Interviewer: What is the target, and where does the binder sit?

Designer: The target is barstar from Zymobacter, an inhibitor of the ribonuclease barnase. A nanobody sits against its helices and adjoining loops, on a surface mixing acidic and hydrophobic side chains. Nothing here rests on measurement; every structure and outcome is predicted.

Interviewer: The target sequence is: MQIPIDGQQIHSFDDFFQQCATALGDEVTWCHDLDGLHELLVTGLPKATTLVWASAATSRAALGDEQYLELVDVLENAVHVQRRFGWAGAFAYQLA

The starting nanobody is: QVQLQESGGGLVQAGGSLRLSCTYSGQTSLIYILGWFRQAPGKERETVATIFYKSGRTQYADAVKGRFTISRDNAKDTVYLEMNSLKPEDTAVYYCASGSRGLYGGGALNWGQGTQVTVSS

In silico complex, binder last:
């Protein structure tokens, strides 16, 4: 399963959350901050999932380095947690 | 760092109930998830139940759904595992664990020392 992120449309955290929600279904209304995103990626995914962040450099320019790195940190931590807490769905991401 | 200590294990007849407790302390503001795991002799450690620190949302292994309940008492910094309708296959050492956020995606995983649960037939 893939979560496609169009990095050309990412100007804020809310843009990122909305694209994740769109890919996973509109029922994910509790994902409105970084903690919610982390929870979504750790336990909200019923099967192996790859988030593909296309045009991530464009997103970085729009968000600024600090916010961009906060998002990447959440993605990396979700990978780490999936490996340690062991639910059946694996999570991975790609920056393109 | 987060320190965790389990209690409440013991010997129980099949069909019986036990409540495990896990107190956590230290850098608890960094915790994002708490969980119960178990390991039977000769088997790999498996996840039993998890609870998110902020939201309180829970998740359970299929083998324990409807029989086990994870809960958290914010005032006591304690997470519980209420185990009902116990079966001999639930026999294991039960571990409490916490996941804390870390800088650059390297979260800390902390474990308790474990508590034995034995279910006799």
């Amino acid at each position: 399963m893939q979560i496609p992120i169009d990095g050309q449309q990412i100007h804020s955290f809310d843009d990122f959350f909305q694209q994740c929600a769109t890919a996973l279904g509109d029922e994910v209304t509790w994902c409105h901050d970084l903690d919610g995103l982390h929870e979504l990626l750790v336990t909200g995914l019923p099967k192996a999932t790859t988030l593909v962040w296309a045009s991530a450099a464009t997103s970085r320019a729009a968000l600024g380095d600090e916010q961009y790195l906060e998002l990447v940190d959440v993605l990396e931590n979700a990978v780490h947690v999936q490996r340690r807490f062991g639910w059946a769905g694996a999570f991975a991401y790609q920056l393109a | 760092q987060v320190q965790l200590q389990e209690s409440g294990g013991g010997l129980v007849q099949a069909g019986g109930s036990l409540r495990l407790s896990c107190t956590y302390s230290g850098q608890t503001s960094l915790i994002y998830i708490l969980g119960w795991f178990r390991q039977a002799p000769g088997k790999e450690r498996e996840t039993v139940a998890t609870i998110f620190y902020k939201s309180g949302r829970t998740q359970y292994a299929d083998a324990v759904k409807g029989r086990f309940t994870i809960s958290r008492d914010n005032a006591k910094d304690t997470v519980y595992l209420e185990m009902n309708s116990l079966k001999p296959e639930d026999t294991a050492v039960y571990y409490c664990a916490s996941g804390s956020r870390g800088l650059y995606g390297g979260g800390a995983l902390n474990w308790g020392q474990g508590t034995q649960v034995t279910v006799s037939s």

Numbering runs sequentially along each chain, without an antibody scheme, and mutations are always the binder's. The first candidate combines Tyr32Phe in CDR1, Tyr53Arg in CDR2 and Gly99Ala in CDR3. Tyr32 rests against target His38 and Val81, Tyr53 has no stable contact, and Gly99 grazes target Phe85. Does the binder become less sticky?

Designer: No, it is predicted to become stickier, and this is now the working design. Phe32 keeps both contacts, Arg53 stays free, and Ala99 grazes target Val81. Binder Arg57 gains a hydrogen bond to target Thr43. The hydroxyl at 32 seems dispensable, but no single mutation can take the credit.

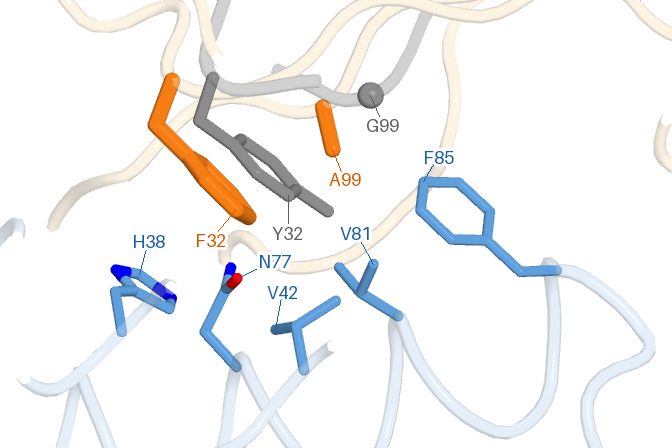
Tyr32Phe and Gly99Ala, with old side chains gray, new ones orange, and target residues including His38, Val81 and Phe85 blue. Here and below, any dashes link polar atoms that lie close in one sampled model; the text goes by what most predictions agree on, which may be fewer bonds.

Interviewer: Next come Phe32Trp, Lys54Ala and Tyr104Pro. Phe32 contacts target His38 and Val81, Lys54 in CDR2 forms a salt bridge with target Asp35, and Tyr104 in CDR3 lies against target Glu76. Which way does affinity shift?

Designer: Neither way; predicted affinity is about unchanged, so the working design stays. Trp32 spreads over target Leu34, Asp35, His38, Val74 and Asn77. Ala54 touches target Asp35 without pairing charges, and Pro104 has no lasting contact. Gains and losses may cancel.

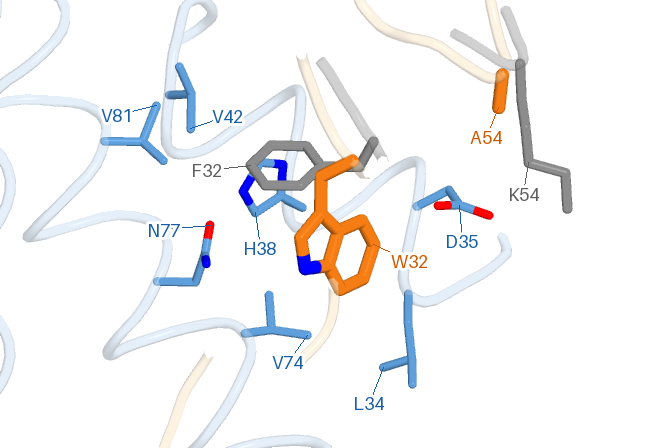
Phe32Trp and Lys54Ala near target Leu34, Asp35, His38 and Asn77.

Interviewer: Take Tyr104Met alone, replacing the ring beside target Glu76. Does it help or harm binding?

Designer: Neither, really, in the prediction, and it is not kept. Met104 finds no stable partner, and binder Arg57 loses its hydrogen bond to target Thr43. The ring's contact probably contributes little.

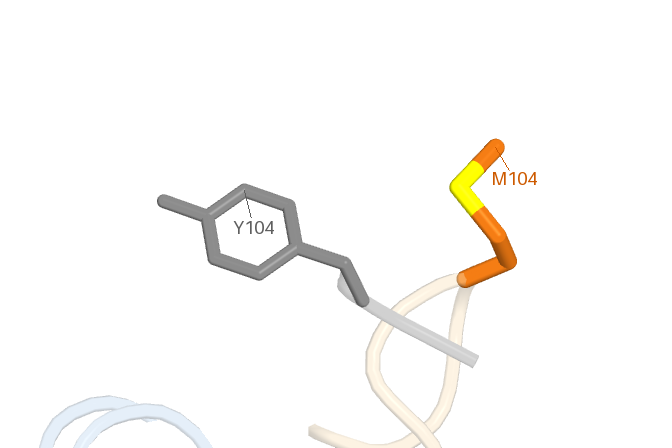
Tyr104Met, with the old binder laid onto the new pose and no target residue close enough to draw.

Interviewer: Now Phe52Asn and Arg57Lys, both in CDR2. Phe52 covers target Glu39, Val42 and Thr43. Arg57 forms a salt bridge with that glutamate and hydrogen bonds to its backbone and to target Thr43. Is the binder less sticky?

Designer: Yes, it is predicted to be less sticky, and both are dropped. No reliable pose emerges, so the new contacts are unknown. Asparagine offers less packing surface, and lysine fewer hydrogen bonds; either could matter.

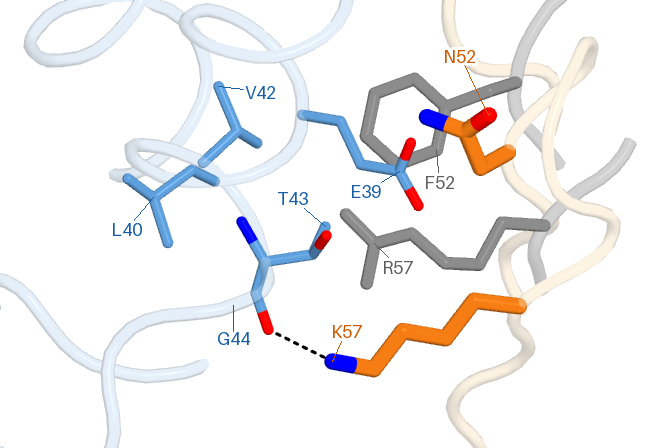
Phe52Asn and Arg57Lys near target Glu39, Val42 and Thr43.

Interviewer: Phe52Tyr adds a hydroxyl to that same ring over target Glu39, Val42 and Thr43. In which direction does affinity move?

Designer: Upward; predicted affinity rises, and Tyr52 joins the working design. It lies against target His38, Glu39 and Thr43 and hydrogen bonds to the histidine. That bond plausibly outweighs the lost links from binder Lys54, Arg57 and Arg101 to target Asp35, Thr43 and His38, respectively.

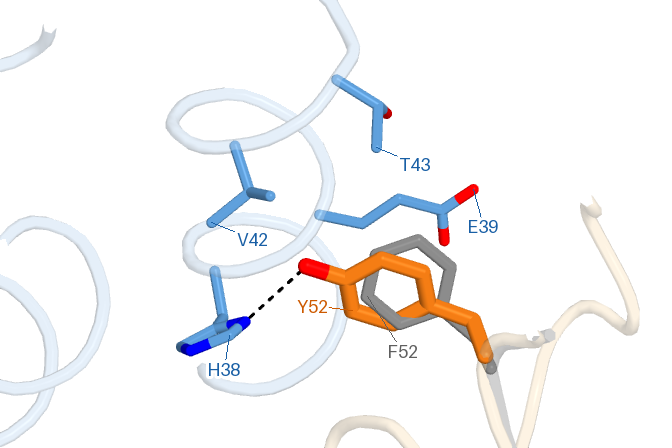
Phe52Tyr with target His38, Glu39, Val42 and Thr43.

Interviewer: Consider Tyr52Phe with Gly106Ser. Tyr52 bonds to target His38, while Gly106 in CDR3 brushes target Asp73. Plainly, does this help or harm?

Designer: It harms predicted binding, so the working design stands. Phe52 loses the histidine bond, and Ser106 only grazes target Asn77. Binder Lys54 trades its salt bridge from target Asp33 to Asp35. This fits a useful hydroxyl at 52, though the serine's share is not isolated.

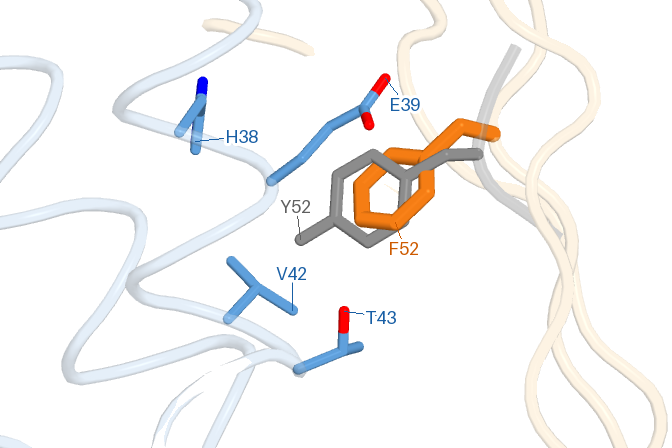
Tyr52Phe with target His38, Glu39, Val42 and Thr43.

Interviewer: What about Ile31Met and Gly102Asp? Ile31 in CDR1 just reaches target Asp35, and the backbone of Gly102 in CDR3 hydrogen bonds to target Asp73. Does stickiness fall?

Designer: Yes, the modelled binder is far less sticky, and neither is kept. Met31 has no settled contact, while Asp102 puts a negative charge beside target Asp73. Repulsion is the likely cause, although the methionine may contribute.

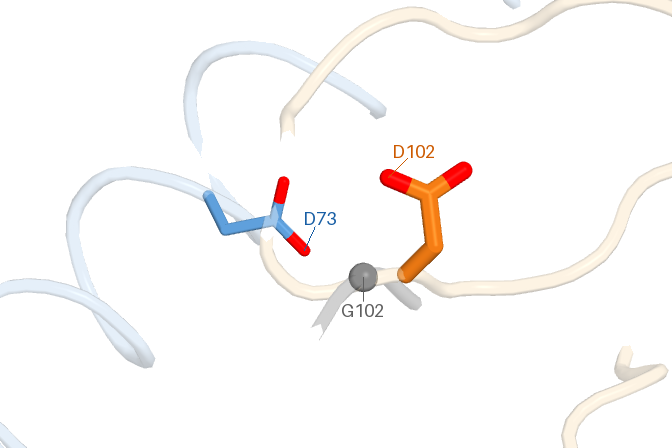
Gly102Asp beside target Asp73.

Interviewer: Next are Phe32Tyr and Tyr52Trp. Phe32 now touches target Asp35, His38 and Asn77, and Tyr52 bonds to that histidine. Where does affinity go?

Designer: Sharply downward in the prediction, so both are discarded. Tyr32 hydrogen bonds to target Asn77, but Trp52 contacts target His38 without bonding to it. The pose shifts, breaking binder Arg57's salt bridge to target Glu39 and binder Ser100's backbone bond to target Asn77. The added bulk may displace these neighbours.

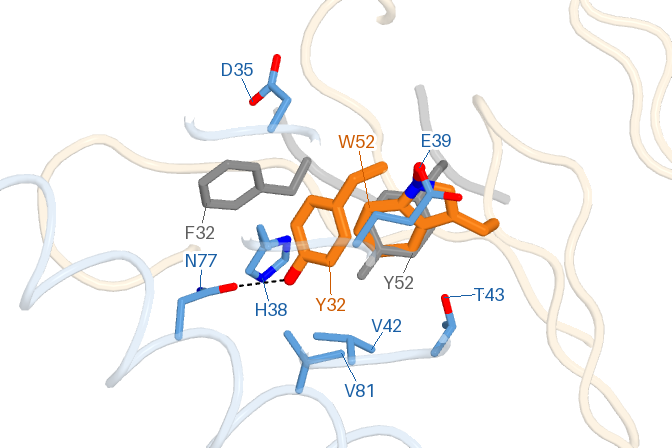
Phe32Tyr and Tyr52Trp near target His38, Glu39 and Asn77.

Interviewer: Take Ser55Ala and Leu109Ile. Ser55 in CDR2 hydrogen bonds to target Glu39, and Leu109 in CDR3 leans on target Arg84. Do they help or harm?

Designer: They greatly harm predicted binding and are left out. The pose is too uncertain to read. Alanine cannot make serine's side-chain bond, and isoleucine branches closer to the backbone, which may spoil the fit.

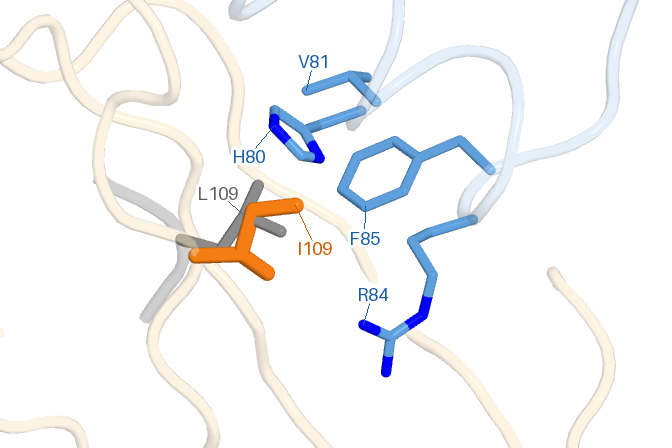
Leu109Ile with target His80, Val81, Arg84 and Phe85.

Interviewer: Now Gln59Arg and Ser100Arg. Gln59 in CDR2 touches target Thr43 and hydrogen bonds to target Trp87; the backbone of Ser100 in CDR3 bonds to target Asn77. Is this candidate less sticky?

Designer: Yes, far less by prediction, and it is dropped. Arg59 bonds to the backbone of target Thr43 instead, Arg100 hardly reaches target Asn77, and binder Gly102 loses its bond to target Asp73. Disturbed CDR3 backbone contacts may outweigh any attraction to the acidic surface.

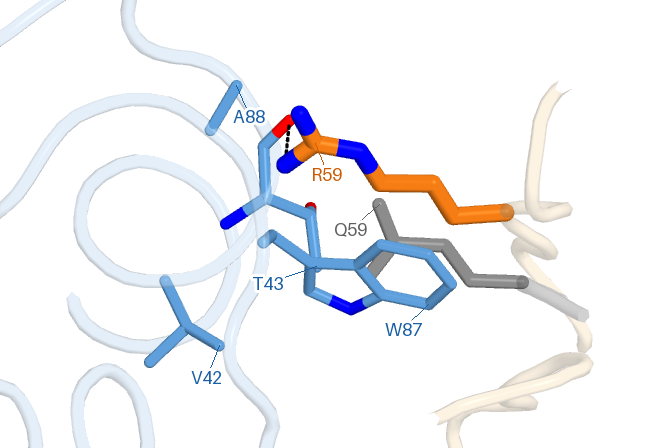
Gln59Arg with target Val42, Thr43, Trp87 and Ala88.

Interviewer: Consider Thr50Pro with Gly106Ser. Thr50 in CDR2 sits against target Phe85 and Trp87, hydrogen bonding to the latter, and Gly106 brushes target Asp73. Which way does affinity shift?

Designer: Upward, as computed, and both enter the working design. Pro50 keeps both aromatic contacts, while Ser106 has no steady partner. Binder Thr47 gains a bond to the backbone of target Arg84, Tyr52 reaches target Trp87, and Lys54 regains its salt bridge with target Asp35. Proline's nonpolar ring may suit this aromatic patch, though this pair cannot establish that.

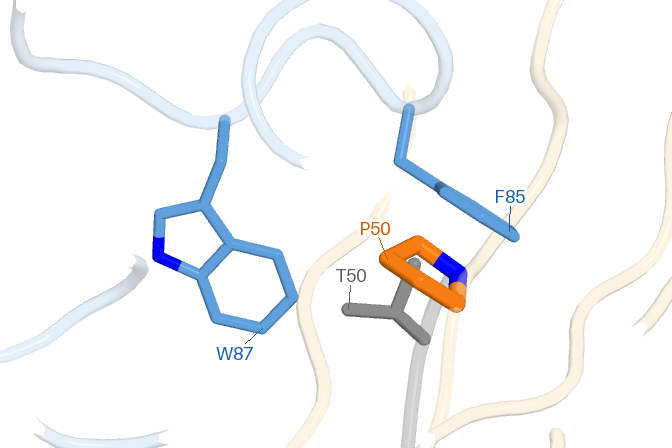
Thr50Pro beside target Phe85 and Trp87.

Interviewer: Leu109Arg replaces a side chain now nestled against target His80, Arg84 and Phe85. Does it help or harm?

Designer: It severely harms predicted binding, so leucine stays. No dependable pose shows why, but a positive charge probably fits poorly beside target Arg84 where a hydrophobic group sits.

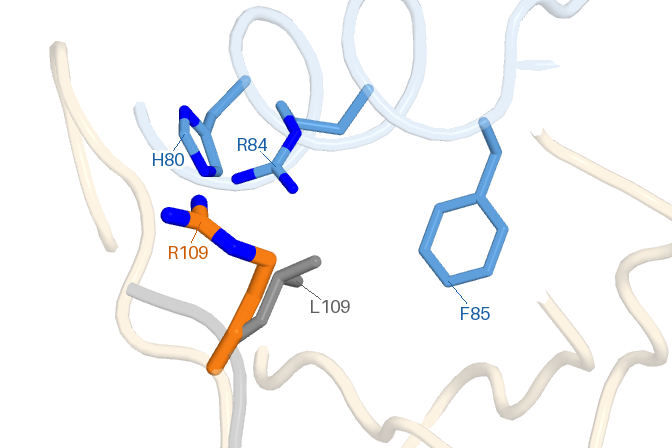
Leu109Arg laid onto the earlier design's pose, with target His80, Arg84 and Phe85.

Interviewer: Next, Gly35Tyr and Tyr104Arg. Binder Gly35 in CDR1 skims target Phe85. Tyr104 touches target Leu69, and its backbone bonds to target Asp73. Does the binder lose stickiness?

Designer: Yes, a great deal in the prediction, and neither carries forward. Tyr35 meets target Phe85, but binder Ile33 loses that contact and Tyr52 loses target Trp87. Arg104 touches target Asp73 without the backbone bond. The new ring may crowd out existing packing.

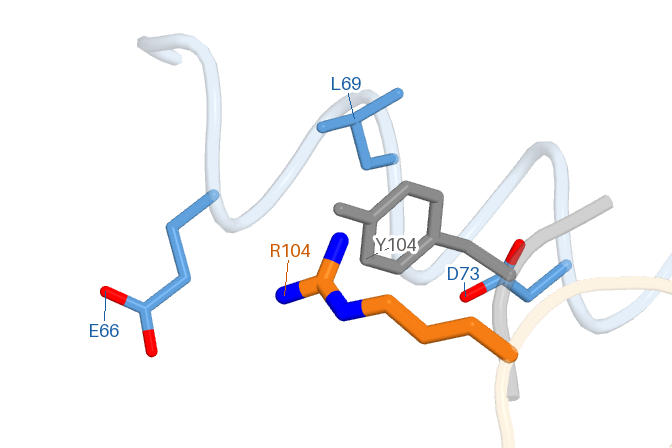
Tyr104Arg with target Glu66, Leu69 and Asp73.

Interviewer: And Tyr104Leu with Gly105Pro? Tyr104 has those same contacts, and Gly105 grazes target Asp73 and Glu76. Predict the direction.

Designer: Upward; affinity is expected to rise, and both join the working design. Neither new residue holds a target contact, but binder Ser106 now hydrogen bonds to target Asp73 and rests against target Glu76. The benefit may come through loop shape, since proline restricts the backbone, but the two mutations are not separated.

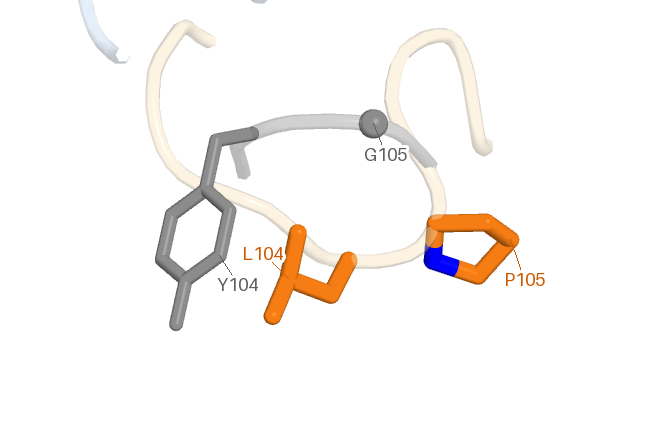
Tyr104Leu and Gly105Pro, with the old binder laid onto the new pose and no target residue close enough to draw.

Interviewer: Now Gly35Pro, Arg57Met and Ser106Gly. Gly35 skims target Phe85, Arg57 pairs with target Glu39, and Ser106 bonds to target Asp73. Help or harm?

Designer: They do great harm to modelled binding, so the working design is unchanged. The pose shifts, and Pro35 contacts target Phe85, but Met57 only brushes target Glu39 and Thr43, and Gly106 grazes target Arg84. Losing partners for both acids is a plausible cause.

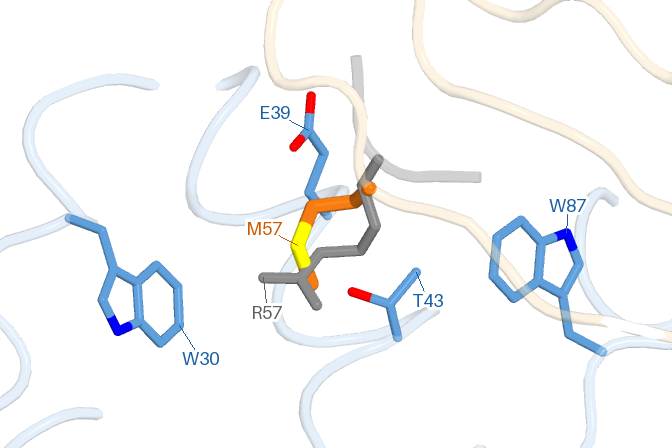
Arg57Met with target Trp30, Glu39, Thr43 and Trp87.

Interviewer: Pro50Thr alone replaces the proline against target Phe85 and Trp87. Is the binder less sticky?

Designer: Yes, it is predicted to be, and proline stays. Thr50 touches the same rings, but the binder's framework residues Phe37 and Thr47 lose their hold on target Arg84, and Ile33 loses target Val81. This isolates a benefit from proline, probably in how it seats its neighbours.

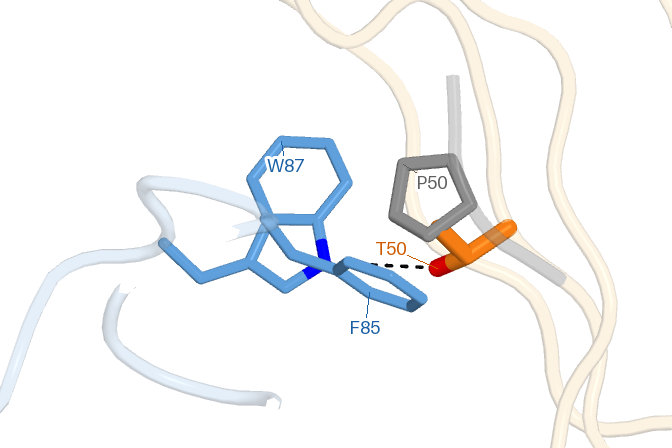
Pro50Thr beside target Phe85 and Trp87.

Interviewer: Take Ile33Tyr and Arg53Leu. Binder Ile33 in CDR1 fits against target Val81, Phe85 and Trp87, while Arg53 just reaches target Asp35. Where does affinity move?

Designer: Steeply downward, as computed, and both are rejected. Tyr33 keeps those contacts, adds target Val42 and hydrogen bonds to target His38; Leu53 has no stable partner. Yet binder Phe32 loses target Asn77, and the framework loses target Arg84. The larger ring may gain its contacts at its neighbours' expense.

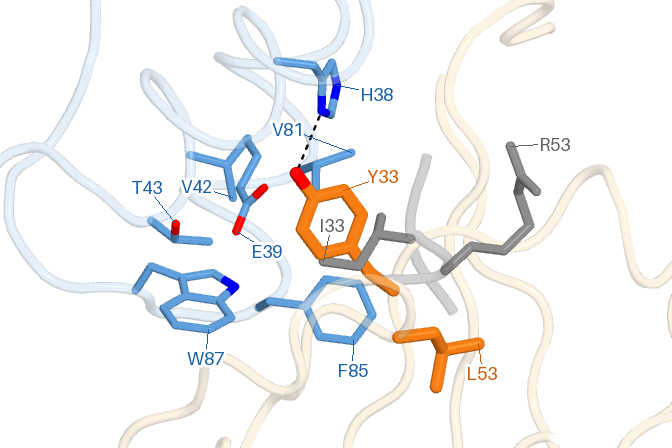
Ile33Tyr and Arg53Leu with target His38, Val42, Val81, Phe85 and Trp87.

Interviewer: Consider Pro50Thr with Leu109Tyr. Pro50 meets target Phe85 and Trp87, and Leu109 meets target Arg84 and Phe85. Do they help or harm?

Designer: They strongly harm predicted binding and are not kept. Thr50 bonds to target Trp87, Tyr109 moves onto target His80 and Val81, and the framework again loses target Arg84. The drop exceeds that for Pro50Thr alone, suggesting tyrosine fits poorly at 109.

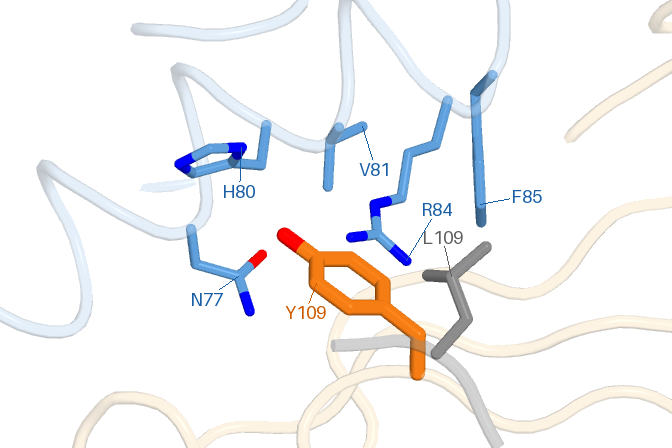
Leu109Tyr near target His80, Val81, Arg84 and Phe85.

Interviewer: Which design comes out best overall?

Designer: The working design with Tyr32Phe, Thr50Pro, Phe52Tyr, Tyr53Arg, Gly99Ala, Tyr104Leu, Gly105Pro and Gly106Ser. It is predicted to bind far better than the start, with a confidently modelled interface. Its sequence is: QVQLQESGGGLVQAGGSLRLSCTYSGQTSLIFILGWFRQAPGKERETVAPIYRKSGRTQYADAVKGRFTISRDNAKDTVYLEMNSLKPEDTAVYYCASASRGLLPSGALNWGQGTQVTVSS

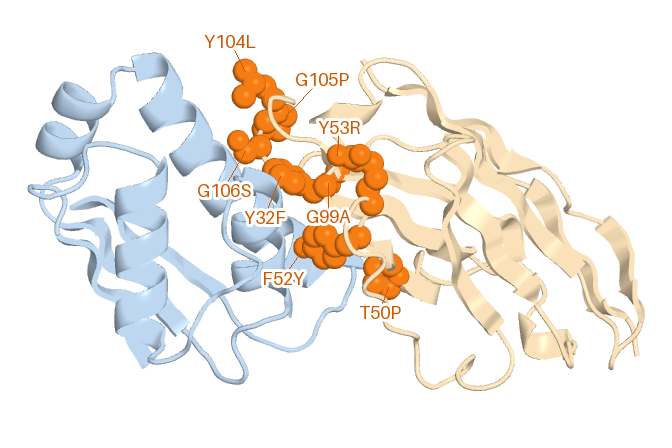
The whole final complex, with the target pale blue, the binder pale orange, and side chains that differ from the start as orange spheres.

Interviewer: So what does this target want from a binder?

Designer: The predictions favor closely fitting nonpolar side chains around target Val81, Arg84, Phe85 and Trp87, supplied by binder Ile33, Phe37, Pro50 and Leu109, with Thr47 bonding to the target backbone. Around target His38 they favor aromatic rings at binder positions 32 and 52, especially a hydrogen-bonding tyrosine at 52.

They also favor partners for the target's acids: binder Lys54 for Asp33 and Asp35, binder Ser55 and Arg57 for Glu39, and binder Ser106 and the Gly102 backbone for Asp73. Binder Ser100 adds a backbone bond to target Asn77, while position 104 needs no aromatic ring.

They disfavor arginine at binder position 109. With less certainty, because the mutations come in combinations, they also disfavor other replacements for that leucine, an acid at 102, and extra bulk at 33, 35, 52 or 100.